# Binder notebook: a minibinder against a CoA-binding domain-containing protein

The target was an archaeal CoA-binding domain-containing protein, possibly one domain of a longer chain. The binder was a 90-residue helical minibinder. The structures and the effects on binding described here are all computed: plausible estimates from a prediction model, not laboratory measurements.

Target sequence: MILDKPAMIKDLLEKSKTIAVVGMSPNPERDSNKVGKYLIDIGYNVIPVNPTVTEIYGKKTYPSILDIPRDVKIDIVDIFRNPEASKEVVLQAPSLHPKAVWLQLGAESPDVIKTALSENLNVVYGICIMETHKKVSSDTFFSI

Starting binder sequence: MLSPEELIARMDELSKLIMKYKDKDRERSRQLVAQFMEALLEFEEQVGDDEELQEELQIYKVFAKRFKSLFFESEEEFEQYYQQQRQQQQ

Predicted starting complex, target first:
């Protein structure tokens, strides 16, 4: 289903521990690096996915989500690829049984979103995971 | 008159073309956004109470907003451009 309600997104972020960042760059000037670094810094177990490097910020980097060891539970697949490459990742993602796929703003298209839904994946799109987490953390700063 | 399924296929193809020309031919991308909006408005007229089509409509509305923001400074600029394009389609 599309996760477009604040309560659903907040629940996803709070219950997730491990995030595969697909297309994470080693270059600090790229958005995928900044977002991946933010997620590391706030305490997520980040697994970078990038076929061109073996390590980012001391994290072992895998060429694809299919190369991540099967005993690692991936909660969110966070995607920083163009729409054509993102469709390929979305088709692989069901084998990981993630809580959701998160399509970053450069990764989304109507076709990619519909493909994720046809694979029975929960989908977040149209918003940045880093900016969203900042908003959710601000809201949770206050006790109930 | 195109069916809901034909309008979906058209909007999907237009989405690919908009992004194909994004960094190659900005004016071509702006023309394609206008065509995308025309197809979207026709699709919206046909969805009625169908829950599945309403869900798809919301997806395409999000992309319409994004495409407009990529190629136009404001909603007002887009609306002026859109009306100009419709007047020139003879």
């Amino acid at each position: 289903m599309i996760l477009d309600k604040p309560a659903m997104i907040k629940d996803l972020l709070e219950k997730s521990k491990t995030i595969a960042v697909v297309g994470m760059s080693p270059n600090p000037e790229r958005d995928s690096n900044k977002v991946g670094k933010y997620l590391i810094d706030i305490g997520y177990n980040v697994i970078p996915v990038n076929p061109t490097v073996t390590e980012i910020y001391g994290k072992k980097t895998y060429p694809s989500i299919l190369d991540i060891p099967r005993d690692v539970k991936i909660d969110i697949v966070d995607i920083f690829r163009n729409p054509e490459a993102s469709k390929e990742v979305v088709l692989q993602a069901p084998s990981l049984h993630p809580k959701a796929v998160w399509l970053q703003l450069g990764a989304e298209s109507p076709d990619v979103i519909k493909t994720a839904l046809s694979e029975n994946l929960n989908v977040v799109y149209g918003i940045c995971i880093m900016e969203t987490h900042k908003k959710v953390s601000s809201d949770t700063f206050f006790s109930i | 008159m195109l069916s809901p399924e034909e309008l979906i296929a058209r909007m999907d193809e237009l989405s690919k073309l908009i992004m194909k020309y994004k960094d190659k031919d900005r004016e071509r991308s702006r023309q394609l956004v206008a065509q995308f909006m025309e197809a979207l408005l026709e699709f919206e007229e046909q969805v009625g109470d169908d829950e599945e089509l309403q869900e798809e409509l919301q997806i395409y509305k999000v992309f319409a907003k994004r495409f407009k923001s990529l190629f136009f400074e404001s909603e007002e600029e887009f609306e002026q451009y859109y009306q100009q394009q419709r007047q020139q389609q003879q």

The site on the target is a greasy surface edged with charge. Target residues L105, P110, I113, K114 and L117 lie in helices, while I2, D4, E108, S109, Y125 and G126 lie in loops. I2, L105, P110, I113 and L117 offer nonpolar surface that a binder could cover. Around them, D4 and E108 are acidic and K114 is basic. The chemical problem is to bury the nonpolar part without leaving those charges poorly matched.

Mutations were tried one trial at a time on the best design so far, called the template.

## Trial 1: E55Q and E56Y

Both mutations sat on helix 3 of the binder. E55Q replaced an acid with a neutral amide of similar size, and E56Y replaced an acid with a large aromatic. Neither glutamate had a contact that could be described, because the model could not place the starting design reliably on the target.

The pair was predicted to be strongly beneficial, and both mutations were carried into the template. In the new model, the binder's Q55 lay against target I2 and L117, and its Y56 lay against target K114. A likely reason is that two negative charges gave way to side chains better able to sit against a partly nonpolar surface. The trial does not show how much each mutation contributed.

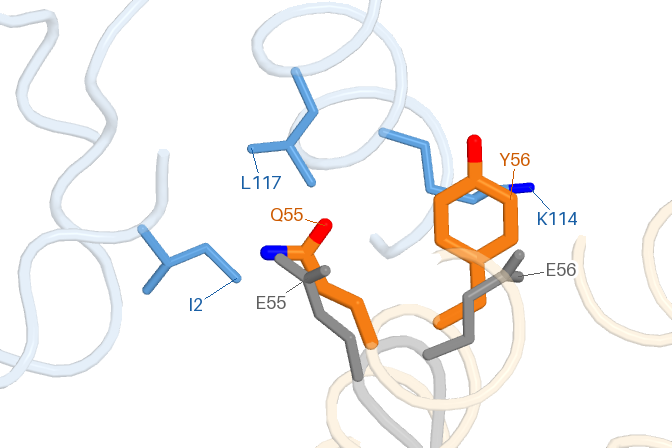
Mutations E55Q and E56Y on the binder, with the old side chains in gray, the new ones in orange, and target residues I2, K114 and L117 in blue. Each close-up shows one of several predicted models, with close polar atoms joined by dashes; a bond that most other predictions lack is treated as absent in the text.

## Trial 2: Q55E and I59F

Q55E restored the original glutamate at a position where the template's glutamine touched target I2 and L117. I59F enlarged a nonpolar residue one helical turn further along helix 3, where isoleucine was in contact with target I2, P110 and I113.

By the model, this double mutant was far less likely to bind, and the template stayed as it was. Neither new side chain could be assigned a dependable contact. The returning charge may have suited the nonpolar I2 and L117 poorly, and the phenylalanine may have been too large for its place, but the trial cannot separate the two.

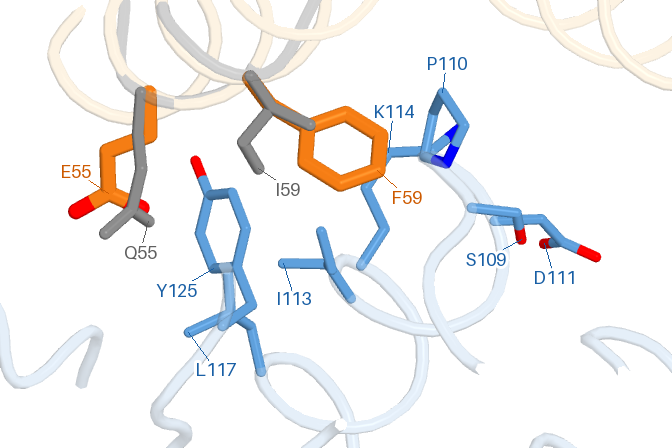
Mutations Q55E and I59F laid onto the earlier design's pose, with target residues S109, P110, D111, I113, K114, L117 and Y125.

## Trial 3: D12N and F63N

D12, on helix 1 of the binder, formed a salt bridge with target K114 but also sat close to target D111, which carries the same negative charge. F63, on helix 3, covered target E108, S109, P110 and I113. Both residues were changed to asparagine, which is polar and uncharged.

The predicted effect was strongly negative, so neither mutation was kept. N12 was left with only marginal contact with target P110, while N63 hydrogen-bonded to the backbone of target E108. The binder also shifted. Its K16 and K22 gained salt bridges with target E84 and D31, and M19 reached target L105, but S15, Q55 and I59 each lost a nonpolar contact. The new polar links apparently did not make up for the lost aromatic surface and the lost charge pair, though their shares remain unknown.

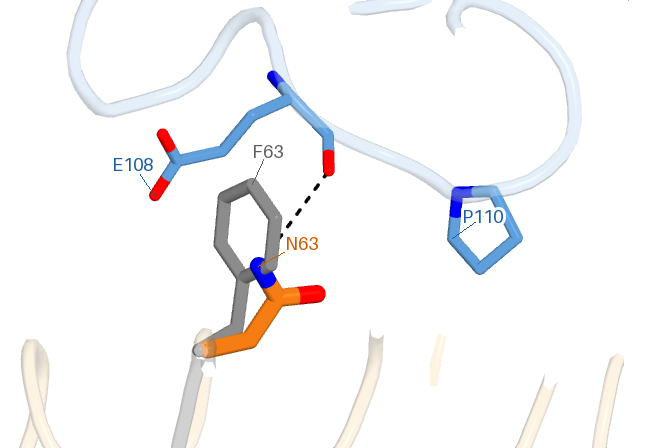
Mutation F63N, with the old binder laid onto the new pose and target residues E108 and P110 shown.

## Trial 4: F63W

This trial changed F63 alone, from one aromatic to a larger one. The phenylalanine was in contact with target E108, S109, P110 and I113.

The tryptophan was predicted to be deleterious, and F63 remained in the template. W63 touched the same four target residues, but the binder's S15 lost its contact with target P110. The extra bulk may have disturbed the neighboring fit even though the aromatic contact itself survived.

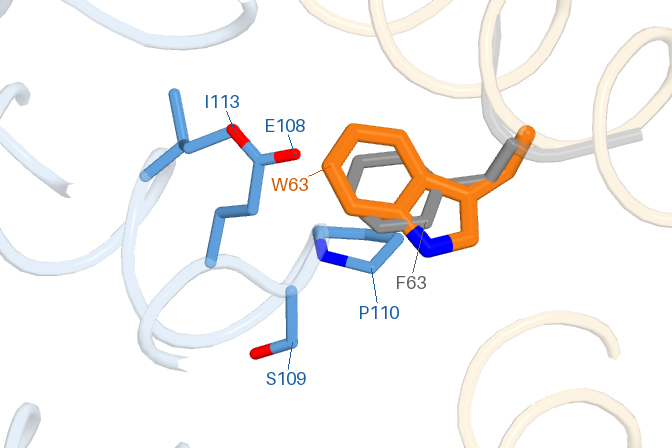
Mutation F63W on the binder, beside target residues E108, S109, P110 and I113.

## Trial 5: D12A and F63M

D12A removed the acid that paired with target K114 and lay near target D111. F63M kept a nonpolar side chain against target E108, S109, P110 and I113 but gave up the aromatic ring.

The model judged the pair far less likely to bind than the template, which was left unchanged. It gave no trustworthy placement for either new side chain. Losing both the charge partner for K114 and the ring is a reasonable explanation, but this trial alone could not divide the blame.

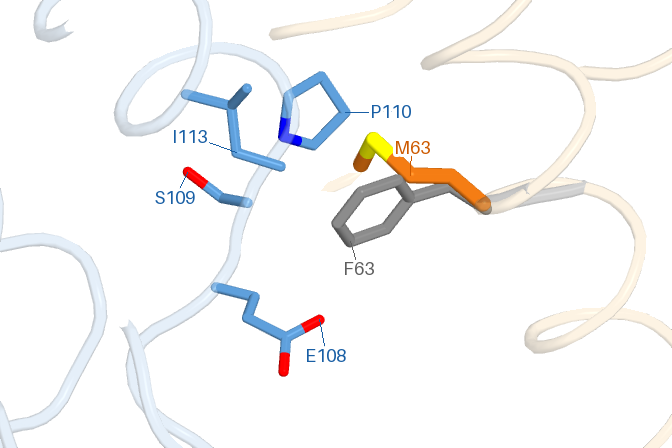
Mutation F63M laid onto the earlier design's pose, with target residues E108, S109, P110 and I113.

## Trial 6: I59A

I59 was now tested by itself. Its side chain lay against target I2, P110 and I113, and alanine cut it back to a single methyl group.

This mutation was predicted to be highly deleterious, and the isoleucine stayed. No reliable contact remained to describe at A59. The likely cause is lost nonpolar surface: alanine is too small to cover what isoleucine covered.

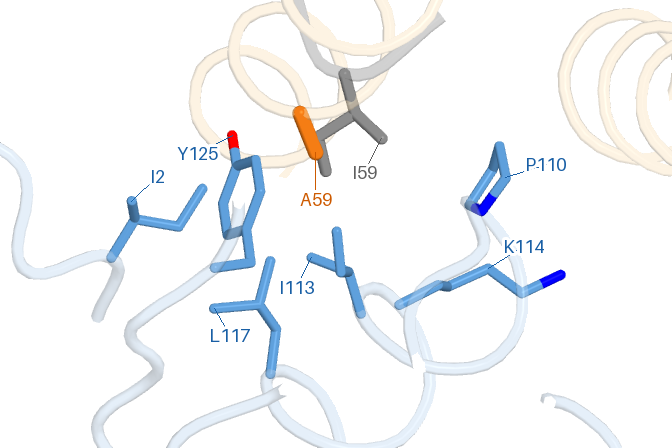
Mutation I59A on the binder, with target residues I2, P110, I113, K114, L117 and Y125.

## Trial 7: D12A

Here D12 was changed alone. The mutation removed its salt bridge with target K114 along with its unfavorable closeness to target D111.

The predicted effect was negative, and D12 was retained. A12 had no lasting contact with the target, and the binder shifted. Its E52 took up a salt bridge with K114, and M19 and K22 moved against target L105. In exchange, S15 lost P110, Q55 lost L117 and I59 lost I2. The acid at position 12 probably helped more through K114 than it cost through D111.

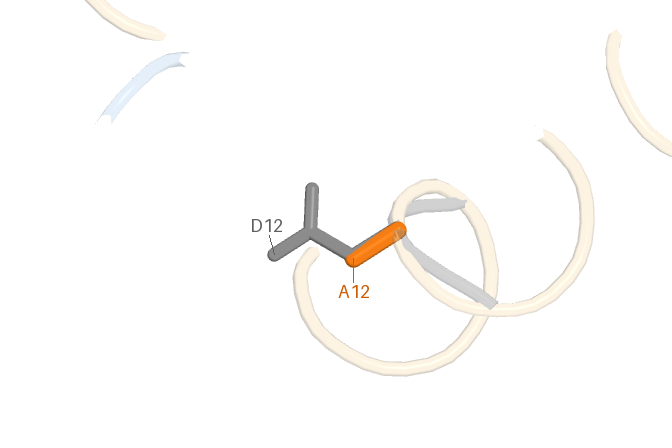
Mutation D12A, with the old binder laid onto the new pose and no target residue close enough to be drawn.

## Trial 8: Q55M and Y56W

Both positions from the first trial were changed again. Q55, in contact with target I2 and L117, became the flexible, nonpolar methionine. Y56, in contact with target K114, became the larger aromatic tryptophan.

The combination was much less likely to bind, by the model, and Q55 and Y56 stayed in place. M55 kept L117 but lost I2. W56 gained I113 and L117 while keeping K114. Elsewhere, the binder's I59 lost its contacts with I2 and P110. More nonpolar surface at these two positions may have come at the expense of I59, but neither mutation can be singled out.

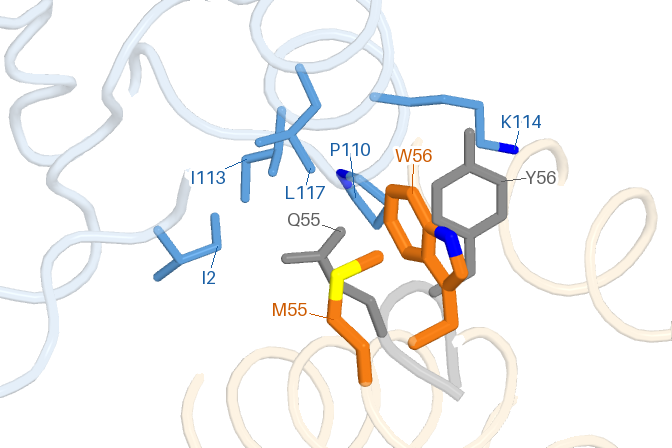
Mutations Q55M and Y56W on the binder, with target residues I2, P110, I113, K114 and L117.

## Trial 9: S15L and F63R

S15, on helix 1, made a small contact with target P110, and leucine gave it a much larger nonpolar side chain. At position 63, arginine put a long, positively charged side chain where phenylalanine had covered E108, S109, P110 and I113.

The predicted effect was strongly negative, and the template did not change. Neither new residue had a contact firm enough to interpret. Arginine could in principle attract the acidic E108, but it is a poor substitute for an aromatic ring against P110 and I113. The effect of S15L remains unresolved.

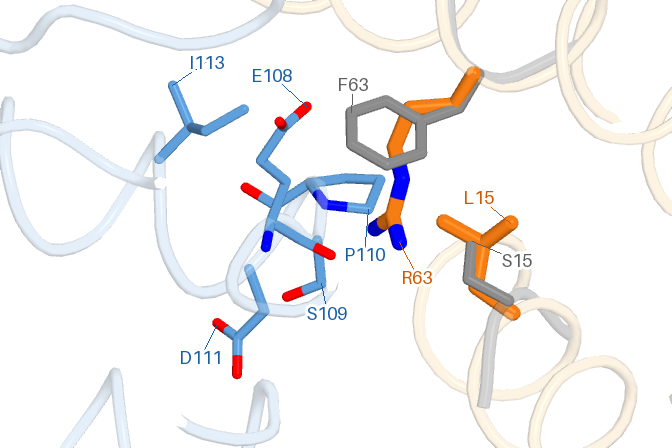
Mutations S15L and F63R laid onto the earlier design's pose, with target residues E108, S109, P110, D111 and I113.

## Trial 10: V62H

V62 lay on helix 3 beside F63, with only slight contact with target Y125. Histidine replaced this small nonpolar residue with a polar aromatic ring.

The mutation was predicted to be beneficial, and H62 joined the template. The new side chain formed a hydrogen bond with target E108 and lay against both E108 and Y125. The binder's Y60 lost its nonpolar contact with target K114, an apparently affordable cost. Histidine probably suited this spot because it can offer both polarity to E108 and an aromatic face to Y125.

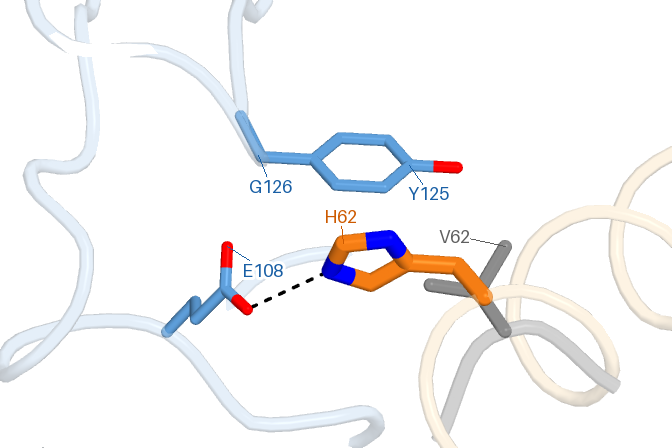
Mutation V62H on the binder, beside target residues E108, Y125 and G126.

## Trial 11: F63M

Methionine returned at position 63, this time alone and in the template carrying H62. F63 still covered target E108, S109, P110 and I113.

By the model, the variant was far less likely to bind, and phenylalanine was kept. M63 had no contact that could be trusted. With D12 intact, the result points to position 63 itself: a flexible nonpolar chain did not seem to replace the flat ring.

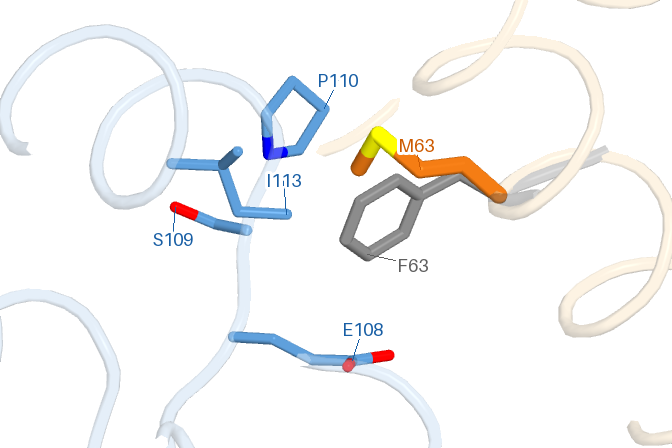
Mutation F63M laid onto the earlier design's pose, with target residues E108, S109, P110 and I113.

## Trial 12: F63Y

Tyrosine kept the ring of F63 and added one hydroxyl group. The starting contacts were again target E108, S109, P110 and I113.

This small change was predicted to be highly deleterious, and F63 stayed. Y63 retained all four contacts and added hydrogen bonds with E108 and with the backbone of S109. The binder's Q55 lost its contact with I2. These contacts do not explain so large a drop. Perhaps the added polar group was costly in a largely nonpolar place.

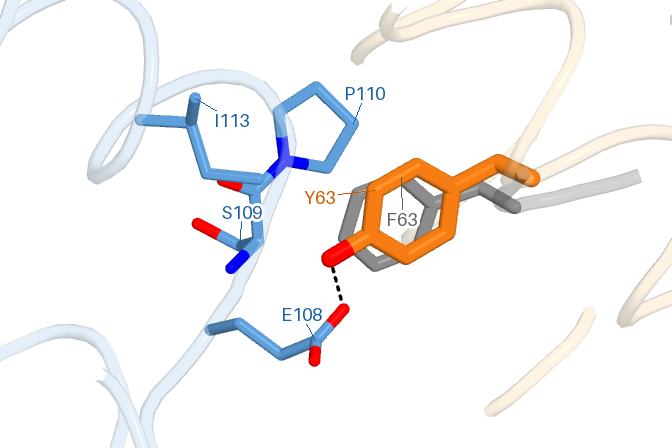
Mutation F63Y on the binder, with target residues E108, S109, P110 and I113.

## Trial 13: R66K

R66, further along helix 3, lay against target L105 and formed a salt bridge with target E108. Lysine kept the positive charge on a slimmer side chain.

The model considered the lysine variant more likely to bind, so K66 entered the template. It kept the salt bridge with E108 and exchanged the nonpolar contact with L105 for a hydrogen bond to that residue's backbone. Retaining the charge while adding this polar link is a plausible reason for the gain.

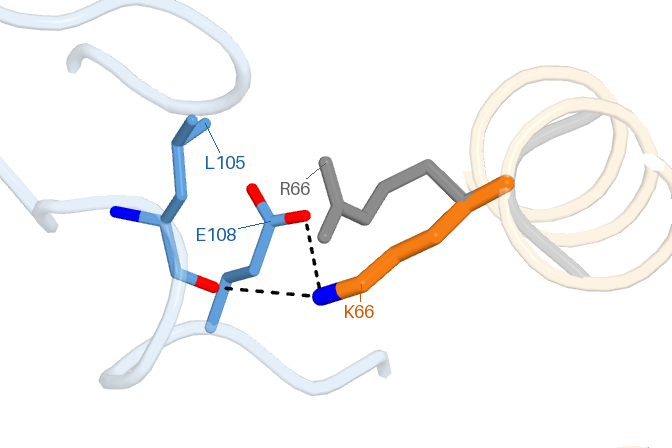
Mutation R66K on the binder, beside target residues L105 and E108.

## Trial 14: Q88L

Q88 was on helix 4 and had no stable contact with the target. Leucine made the position nonpolar.

The mutation was predicted to be neutral, and the template kept Q88. L88 had no stable target contact either, which fits a position away from the interface.

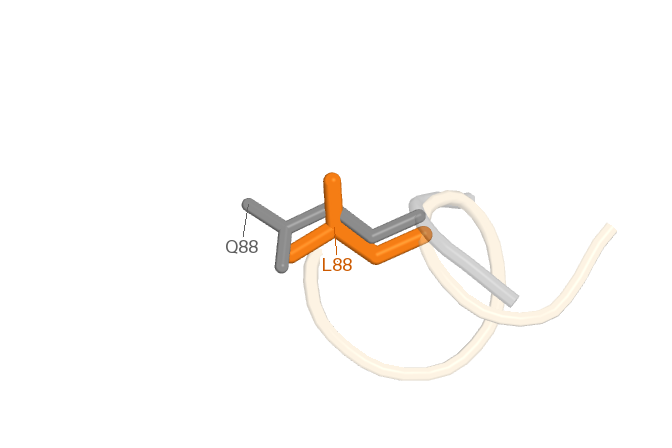
Mutation Q88L on the binder, with no target residue close enough to be drawn.

## Trial 15: E38Q

E38, on helix 2, also lacked a stable contact with the target. Glutamine removed its negative charge and kept a similar size.

No meaningful change in binding was predicted, and E38 was retained. Q38 likewise made no lasting target contact, so its lost charge probably had little to act on.

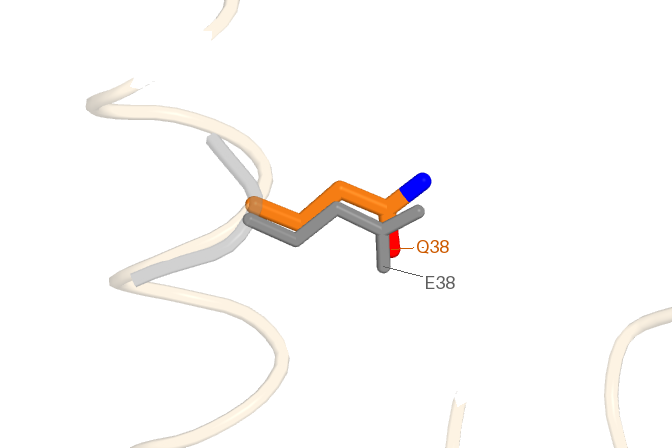
Mutation E38Q on the binder, with no target residue close enough to be drawn.

## Trial 16: Y60N and F63K

Y60 lay against target P110 and hydrogen-bonded with target K114. Asparagine was smaller and had no ring. F63, covering E108, S109, P110 and I113, became a positively charged lysine.

The pair was predicted to be severely deleterious and was not carried forward. The binder adopted a different pose, in which N60 had no stable contact. K63 formed a salt bridge with E108 and touched target G126. One matched charge apparently could not replace the lost aromatic surface, although the two mutations cannot be separated.

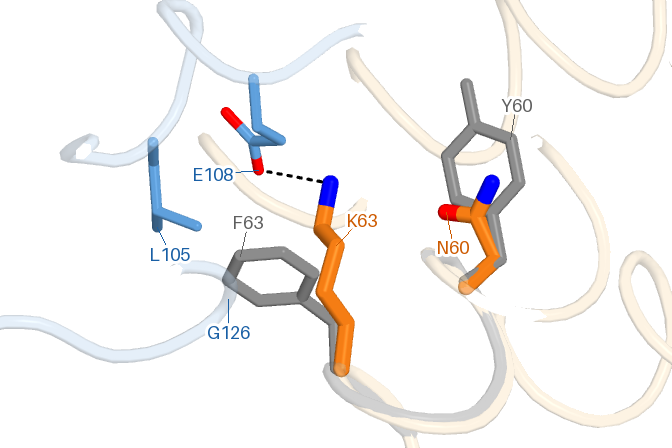
Mutations Y60N and F63K, with the old binder laid onto the new pose and target residues L105, E108 and G126 shown.

## The final design

The best design was the template from trial 13, carrying E55Q, E56Y, V62H and R66K. It was predicted to bind far better than the starting design, with a confidently modelled interface.

Final binder sequence: MLSPEELIARMDELSKLIMKYKDKDRERSRQLVAQFMEALLEFEEQVGDDEELQQYLQIYKHFAKKFKSLFFESEEEFEQYYQQQRQQQQ

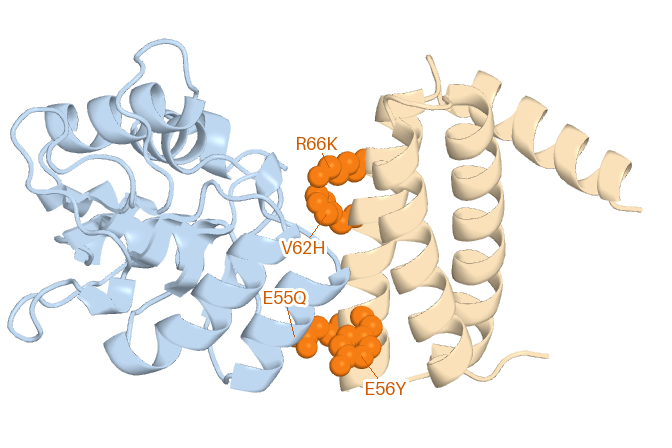
The whole final complex, with the target in pale blue, the binder in pale orange, and the side chains that differ from the start as orange spheres.

## What this target wants from a binder

The predictions favor a binder whose helix 3 carries most of the interface, supported by helix 1. At its center, position 63 wants phenylalanine against target E108, S109, P110 and I113. Tryptophan, tyrosine and methionine were each predicted to be worse on their own. Asparagine, arginine and lysine also fared badly, though always alongside a second mutation.

Position 59 wants a mid-sized nonpolar side chain such as isoleucine, to cover I2, P110 and I113. Alanine alone was much worse, while the case against phenylalanine is less certain because Q55E came with it. Position 12 favors an acid to pair with K114, despite nearby D111.

Around this core, polar side chains that match the target's charges are favored. Histidine at 62 can meet E108 and Y125, and lysine at 66 can meet E108 and the backbone of L105. Glutamine at 55 and tyrosine at 56 are the preferred pair so far, but their separate contributions are unknown. S15 and Y60 both touch P110, and Y60 also hydrogen-bonds with K114. Their replacements were tested only in combination, so advice to keep them is tentative. Q58, which hydrogen-bonds with D4, was never varied.

The main things to avoid are trimming I59, replacing F63, even with a close relative, and removing the acid at 12. Adding contacts is not a dependable guide by itself, since Y63 gained hydrogen bonds and was still predicted to bind far worse. Positions such as 38 and 88, away from the target, appear to offer little leverage.